# Nanobody variants against an archaeal Grx4-family glutaredoxin

The target is a Grx4-family monothiol glutaredoxin from a Euryarchaeota archaeon.

Target sequence: MTEFNWTPDELQAIVDEHLIVLFMKGTPEAPQCGFSNRAAQVLNQLAHPYASVNILTDRIAIPSVCQWSDFPTMPQVFVGGELIGGSDIALEMLQSGELKSMVSEARESRGMPGDWTQES

Starting nanobody, numbered sequentially rather than by an antibody scheme: QVQLVESGGGLVQAGGSLRLSCTASGRISDNYLMAWFRQAPGKEREFLATVDELLGSAYYMDSVKGRFTISRDKGKNTVYLQMDSLKPEDTAVYYCTAAYRSYGSRDYWGQGTQVTVSS

Structure prediction before any mutation:
Amino acid sequence: MTEFNWTPDELQAIVDEHLIVLFMKGTPEAPQCGFSNRAAQVLNQLAHPYASVNILTDRIAIPSVCQWSDFPTMPQVFVGGELIGGSDIALEMLQSGELKSMVSEARESRGMPGDWTQES
Amino acid sequence: QVQLVESGGGLVQAGGSLRLSCTASGRISDNYLMAWFRQAPGKEREFLATVDELLGSAYYMDSVKGRFTISRDKGKNTVYLQMDSLKPEDTAVYYCTAAYRSYGSRDYWGQGTQVTVSS
Repeated sequence: MTEFNWTPDELQAIVDEHLIVLFMKGTPEAPQCGFSNRAAQVLNQLAHPYASVNILTDRIAIPSVCQWSDFPTMPQVFVGGELIGGSDIALEMLQSGELKSMVSEARESRGMPGDWTQES
Repeated sequence: QVQLVESGGGLVQAGGSLRLSCTASGRISDNYLMAWFRQAPGKEREFLATVDELLGSAYYMDSVKGRFTISRDKGKNTVYLQMDSLKPEDTAVYYCTAAYRSYGSRDYWGQGTQVTVSS
């Protein structure tokens, strides 16, 4: 992408292209907020690949993402193109098993095996 | 409104120890996560550790795990960073932060305290 303008179409394309997307402050390896770190650690425990988008790279990123998703805070976790919530919700869903189930269903809807634990 | 004041920085020889304190003023609620960052000259800020009860009370980046200990004094709105086995590469300005759940506008930072580790 030679230019990224944080438009709804561009944001939708990201969450459609990647099974799991994390919008966060910083990166999973160098988080810039404790809540963003929590979300990254939840996804790391899930052991499924995910894309991360550092919303601190552009001053318009946060308001653009929040307006498009209709969710007012960072981080934001998407599975199968659907917002599941921020770090608190993602952690609760990991602990309950709902996050694994949602990822399995999203994989199957895209023609992949529902279980990924044998792919590493 | 949250104001953060760090203290405890200074000059120490390699292998030595320092304890940093960060006291928050104003209202601090369970919606804030307290953390420590550092920034060495010419480098980006580095996240070090956070008090996050949902991640098991304390979480550490690998660069400091086993050498640094973060703790919180529940009655005083104070967070500590105990730094042991200090190395010259730990030389940096250390910042206390309070991150609020809302985006961007609610992250609070102290002014920082200098830690210098001599060989």

All structures and outcomes here are computed predictions, plausible but untested by experiment.

## D52->T

Problem: The budget covers only variants predicted to bind better than the template, the best design so far. Does D52->T qualify?

Solution: It doesn't; predicted binding drops sharply. Binder D52, in CDR2, forms a salt bridge with target R38. Neutral threonine cannot pair charges with arginine, which probably explains why the variant has no reliable modelled pose.

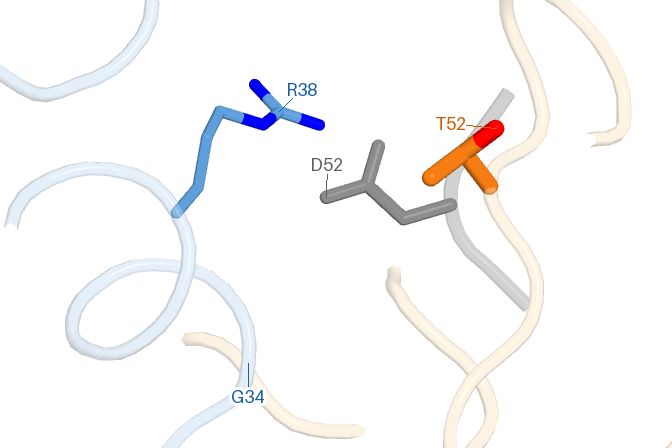
D52->T laid onto the template's pose near target G34 and R38, with the old side chain gray, the new one orange and target residues blue. These views use one predicted model apiece and draw its polar contacts as dashes; the description keeps to bonds found in a majority of the models.

## L54->I/S102->I

Problem: A supervisor asks for a check: is L54->I/S102->I predicted to bind better than the template?

Solution: No, it is a poorer predicted binder. In the template, CDR2's L54 rests against target R38 and L91, while CDR3's S102 only grazes target T73. The variant's placement is uncertain, and this pair alone cannot show which replacement is responsible.

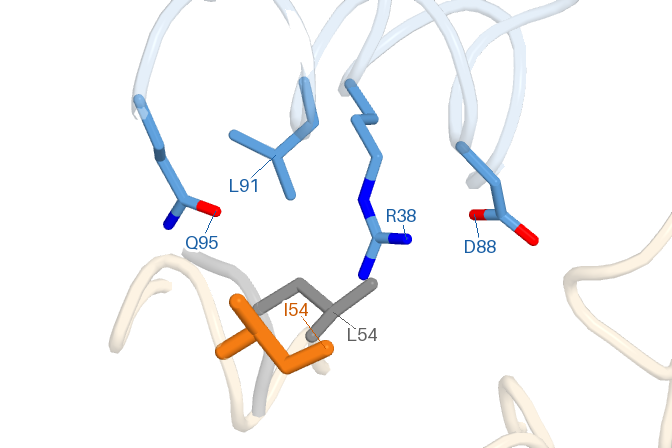
L54->I beside target R38, D88, L91 and Q95.

## L55->I

Problem: Which way does predicted affinity move with L55->I?

Solution: Downward. Binder L55, in CDR2, lies against target R38 and Q41. Isoleucine is similarly hydrophobic but branches nearer the backbone, so shape may matter here, although the pose is too uncertain to confirm it.

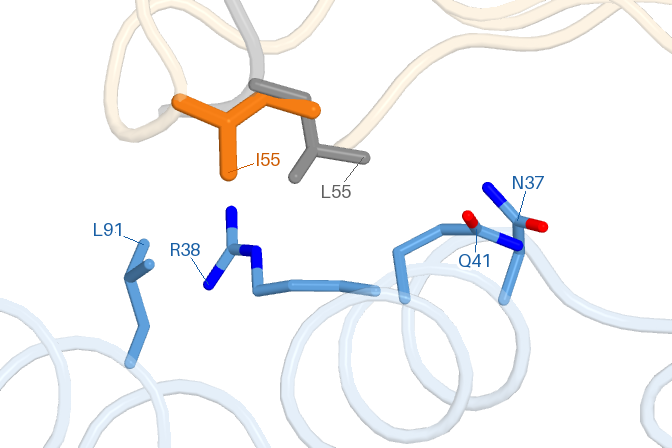
L55->I beside target N37, R38, Q41 and L91.

## L33->E/L54->Y/R101->L

Problem: Does L33->E/L54->Y/R101->L improve predicted recognition of the target?

Solution: No, predicted recognition worsens. In the template, CDR1's L33 covers target G34 and F35, and L54 meets target R38 and L91. CDR3's R101 touches target F35 and pairs with target D88, though it sits near the like-charged target R38. The variant alters all these sites and yields no dependable pose, so the cause stays unresolved.

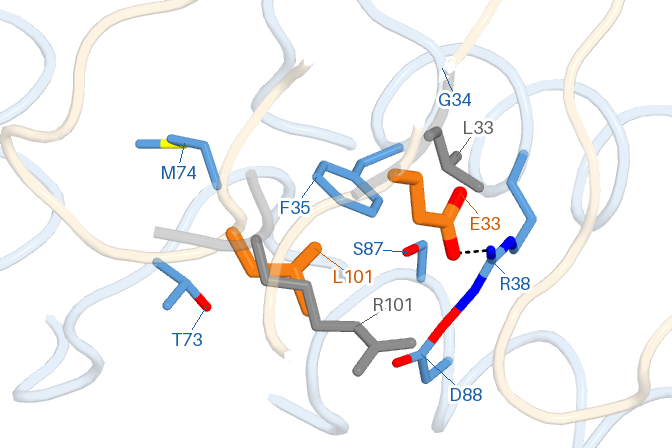
R101->L and L33->E with target G34, F35, R38, T73, M74, S87 and D88.

## D107->K

Problem: A design must at least equal the template in predicted binding. Does D107->K clear that bar?

Solution: No, it is predicted to fall far short. Binder D107, in CDR3, makes a salt bridge with target K25. Lysine would turn that attraction into repulsion, a likely reason the model cannot settle on a pose.

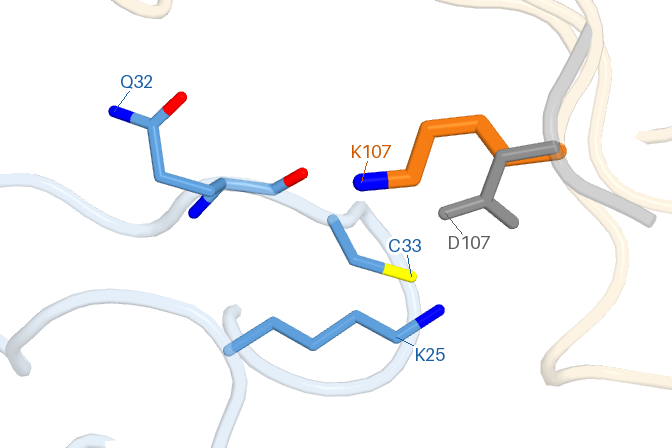
D107->K laid onto the template's pose near target K25, Q32 and C33.

## D107->A

Problem: If only predicted improvements are funded, does D107->A qualify?

Solution: It doesn't; predicted binding falls steeply, and the pose is again unreliable. Alanine brings no repulsion toward target K25, so losing the salt bridge appears damaging enough by itself.

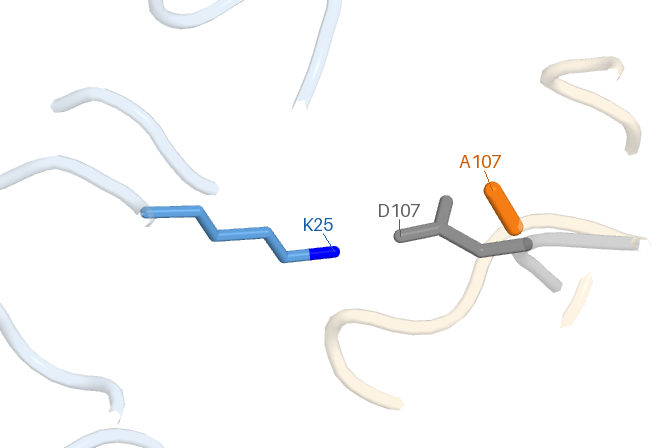
D107->A laid onto the template's pose near target K25.

## L33->R

Problem: Would you report L33->R to a supervisor as a better predicted binder than the template?

Solution: No, it is predicted to be much poorer. Binder L33 offers a compact nonpolar surface to target G34 and F35. Arginine would put a long, charged chain there, near the positive target R38, and either feature could explain the lack of a credible pose.

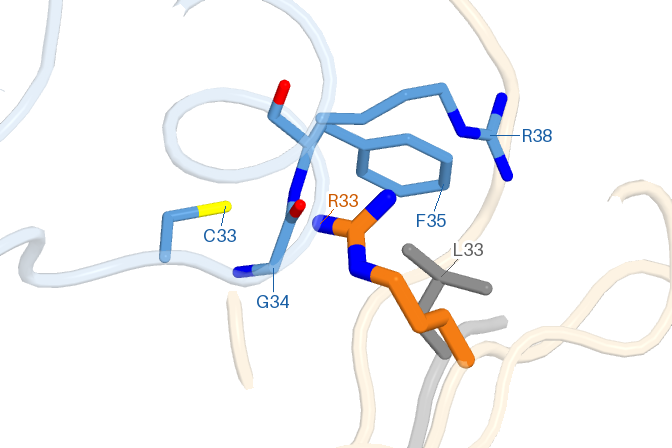
L33->R laid onto the template's pose near target C33, G34, F35 and R38.

## D52->N

Problem: In which direction does D52->N shift predicted affinity?

Solution: Downward, though less than with threonine. Asparagine keeps aspartate's approximate shape but cannot form the salt bridge to target R38. No trustworthy pose emerges, suggesting that the charge itself matters.

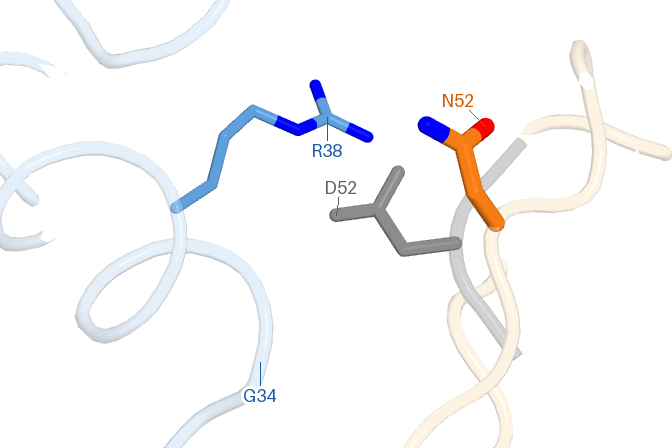
D52->N laid onto the template's pose near target G34 and R38.

## L54->I

Problem: Does L54->I alone confer better predicted recognition?

Solution: No, predicted recognition worsens and the pose is doubtful. This replacement is therefore harmful without S102->I. Leucine's shape probably fits against target R38 and L91 better than its isomer's does.

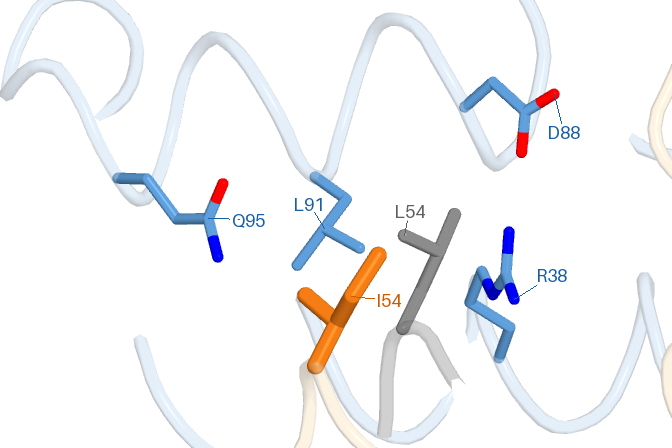
L54->I with target R38, D88, L91 and Q95.

## Y103->F

Problem: Is Y103->F predicted to bind at least as well as the template?

Solution: Yes, it roughly matches it in predicted binding. CDR3's Y103 lies against target I62, C66, P72 and T73, whereas phenylalanine keeps only P72. The hydroxyl and the wider packing seem dispensable. With no gain, the template stays unchanged.

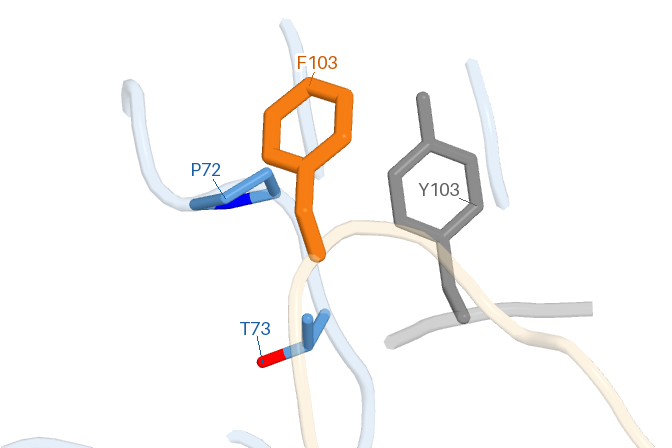
Y103->F near target P72 and T73, with the old binder laid onto the new pose.

## A99->I

Problem: Does A99->I qualify for a budget reserved for predicted gains?

Solution: It doesn't; predicted binding goes down. Binder A99, in CDR3, sits against target F35. A bulky, branched hydrophobic group may crowd this spot, though the variant cannot be placed with confidence.

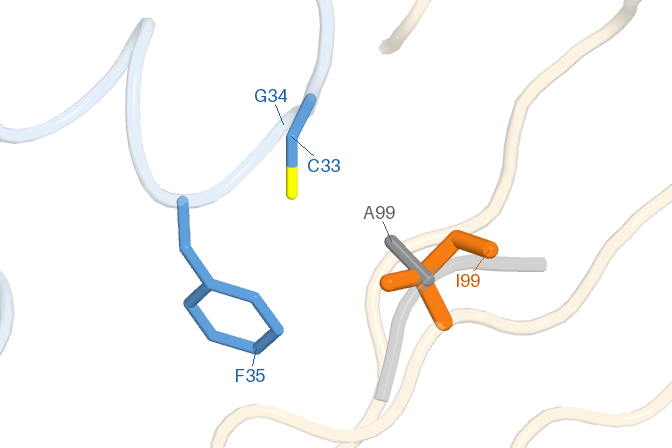
A99->I beside target C33, G34 and F35.

## S102->D

Problem: A supervisor wants to know whether S102->D is a better predicted binder than the template. Is it?

Solution: Yes, it is the better predicted binder and becomes the template. Both serine and aspartate at this CDR3 position merely brush target T73, so the contacts do not explain the gain.

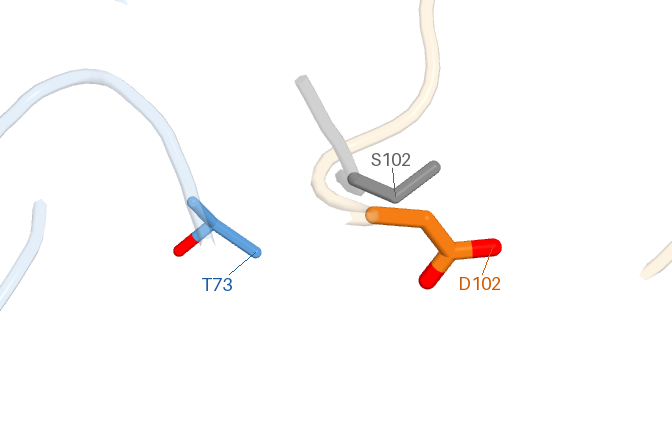
S102->D beside target T73.

## D107->P

Problem: Where does predicted affinity go with D107->P?

Solution: Sharply downward, with no convincing pose. Proline removes the charge that pairs with target K25 and constrains the backbone. Since lysine and alanine also fare very badly, the missing salt bridge is the simplest shared explanation.

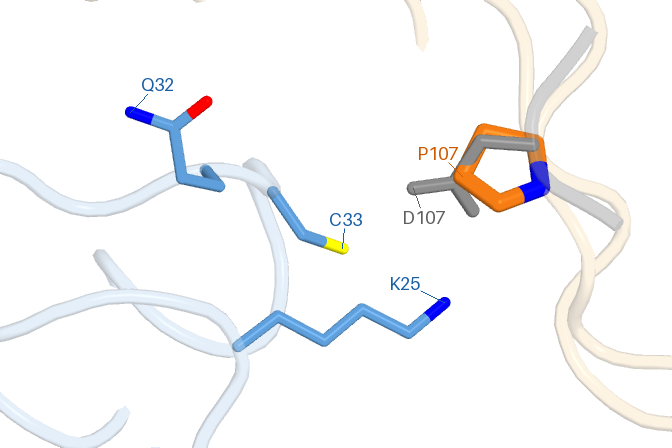
D107->P laid onto the template's pose near target K25, Q32 and C33.

## L33->H

Problem: Is L33->H expected to improve recognition of the target?

Solution: No, predicted recognition worsens, though less severely than with arginine. The pose is unresolved, but histidine's polar ring presumably suits target G34 and F35 less well than nonpolar leucine.

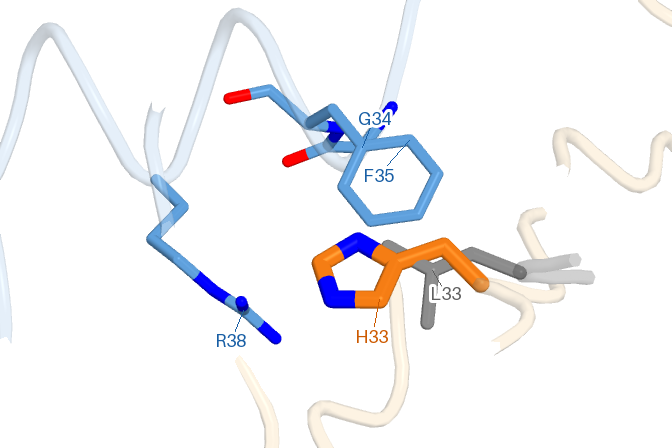
L33->H beside target G34, F35 and R38.

## L55->D/S105->I

Problem: Does L55->D/S105->I reach the template's level of predicted binding?

Solution: No, it is predicted to fall well short. In the template, L55 leans on target R38 and CDR3's S105 skims target K25. Aspartate might seem a natural partner for arginine, but it gives up leucine's nonpolar surface. With a second replacement and no secure pose, its own effect is unknown.

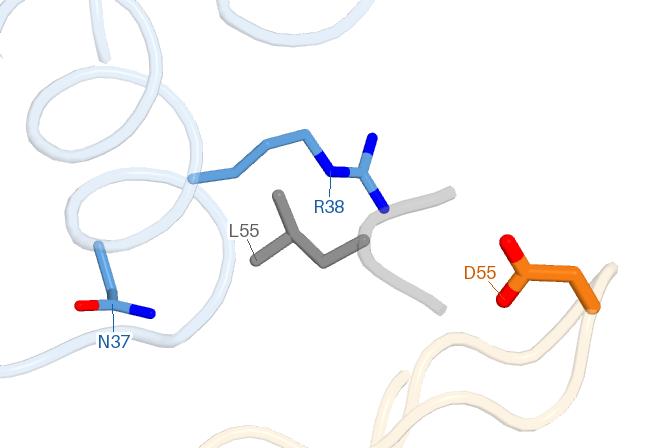
L55->D laid onto the template's pose near target N37 and R38.

## R101->E

Problem: With money only for predicted improvements, does R101->E qualify?

Solution: It qualifies; predicted binding goes up, and this becomes the template. Binder R101 touches target F35 and forms a salt bridge with target D88. Glutamate keeps the F35 contact and hydrogen-bonds to target S87, including its backbone. These bonds apparently outweigh both the lost bridge and the like charge now near D88.

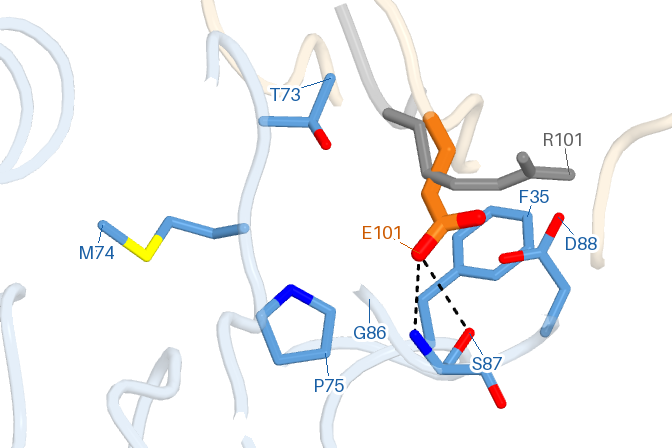
R101->E among target F35, T73, M74, P75, G86, S87 and D88.

## D52->N/L55->G

Problem: Checking for a supervisor, do you expect D52->N/L55->G to bind better than the template?

Solution: No, it is a far poorer predicted binder, without a reliable pose. Asparagine forfeits the bridge to target R38, and glycine removes the side chain lying against target R38 and Q41. D52->N is already unfavorable alone in the starting design; glycine may add to the damage.

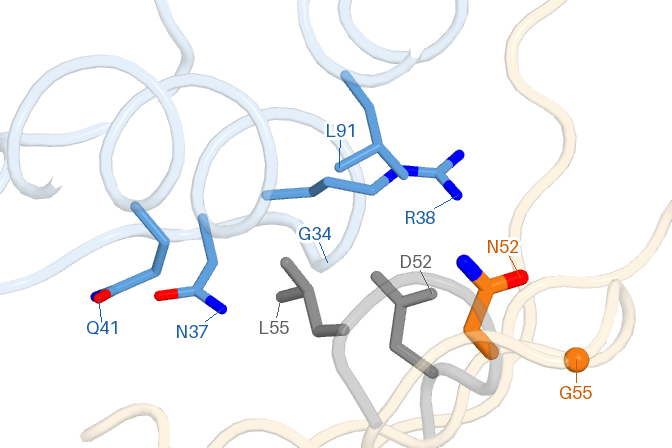
D52->N and L55->G with target G34, N37, R38, Q41 and L91.

## A99->D/Y103->P

Problem: Which direction does predicted affinity take with A99->D/Y103->P?

Solution: Upward, and both replacements enter the template. Binder D99 retains alanine's contact with target F35 and adds target C33. Binder P103 touches target P72 and T73, where tyrosine in the outgoing template meets only P72.

Other contacts shift too. Framework F47 trades target N37 for Q32 and C33, and framework F37 leaves target Q32. CDR2's Y59 gains target P31 but loses its hydrogen bond to target Q41. Neither replacement can be credited separately.

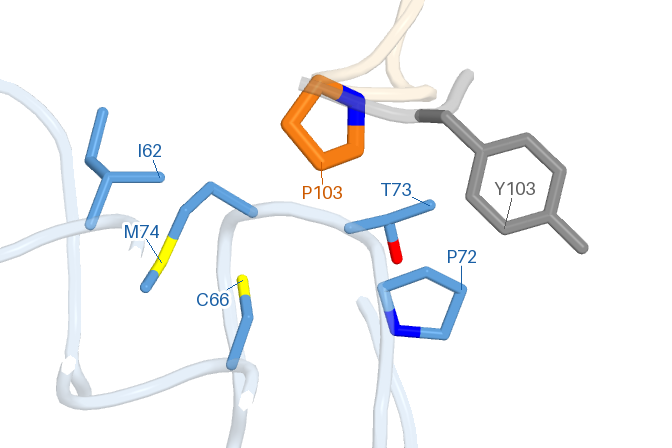
Y103->P near target I62, C66, P72, T73 and M74.

## Y59->F/Y100->A/P103->D

Problem: Does Y59->F/Y100->A/P103->D confer improved predicted recognition?

Solution: Yes, predicted recognition improves, and all three are kept. Binder Y59 lies on target A30 and P31, while F59 lies on P31 and N37. CDR3 position 100 only grazes target F35 before and after. Binder D103 lightly touches target I62, P72 and T73, giving up proline's closer packing.

Elsewhere, binder F37 regains target Q32, framework M61 reaches target A30, binder E101 adds target P75, and binder F47 loses target C33. The gain may reflect this overall adjustment, but no replacement is isolated.

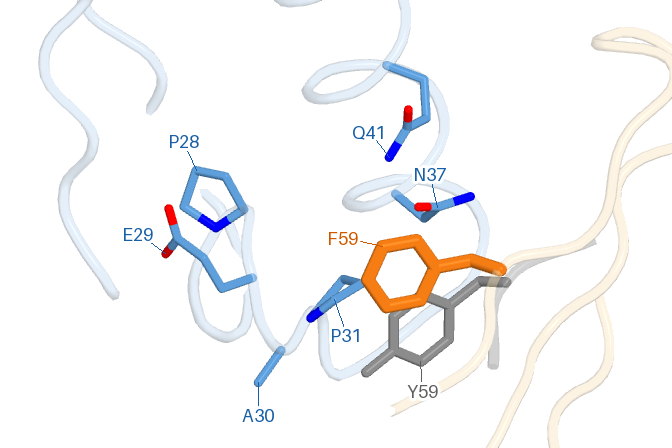
Y59->F near target P28, E29, A30, P31, N37 and Q41.

## The resulting design

The best design carries Y59->F/A99->D/Y100->A/R101->E/S102->D/Y103->D. It is predicted to bind far better than the starting nanobody, with a confidently modelled interface.

Final sequence: QVQLVESGGGLVQAGGSLRLSCTASGRISDNYLMAWFRQAPGKEREFLATVDELLGSAFYMDSVKGRFTISRDKGKNTVYLQMDSLKPEDTAVYYCTADAEDDGSRDYWGQGTQVTVSS

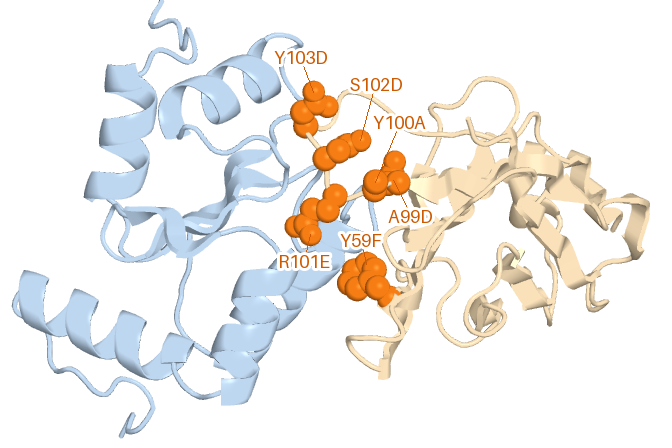
The final complex, with the target pale blue, the binder pale orange and side chains that differ from the start as orange spheres.

## What this target wants

The predictions favor aspartate at binder positions 52 and 107, paired with target R38 and K25. They also favor leucine at binder 33, against target G34 and F35, and at 54 and 55, against the target helix bearing R38 and Q41. Binder F37, F47, F59 and M61 cover the target's A30–Q32 loop, although their individual importance is untested.

In CDR3, the predictions favor acidic side chains. Binder E101 hydrogen-bonds to target S87, and D102 helps for unclear reasons, though its backbone bonds to that of target M74 in the final model. D99 and D103 are supported only in combinations, and position 103 does not appear to need an aromatic ring.

The predictions argue against removing the charge at binder 52 or 107, putting arginine or histidine at 33, and using isoleucine at 54, 55 or 99.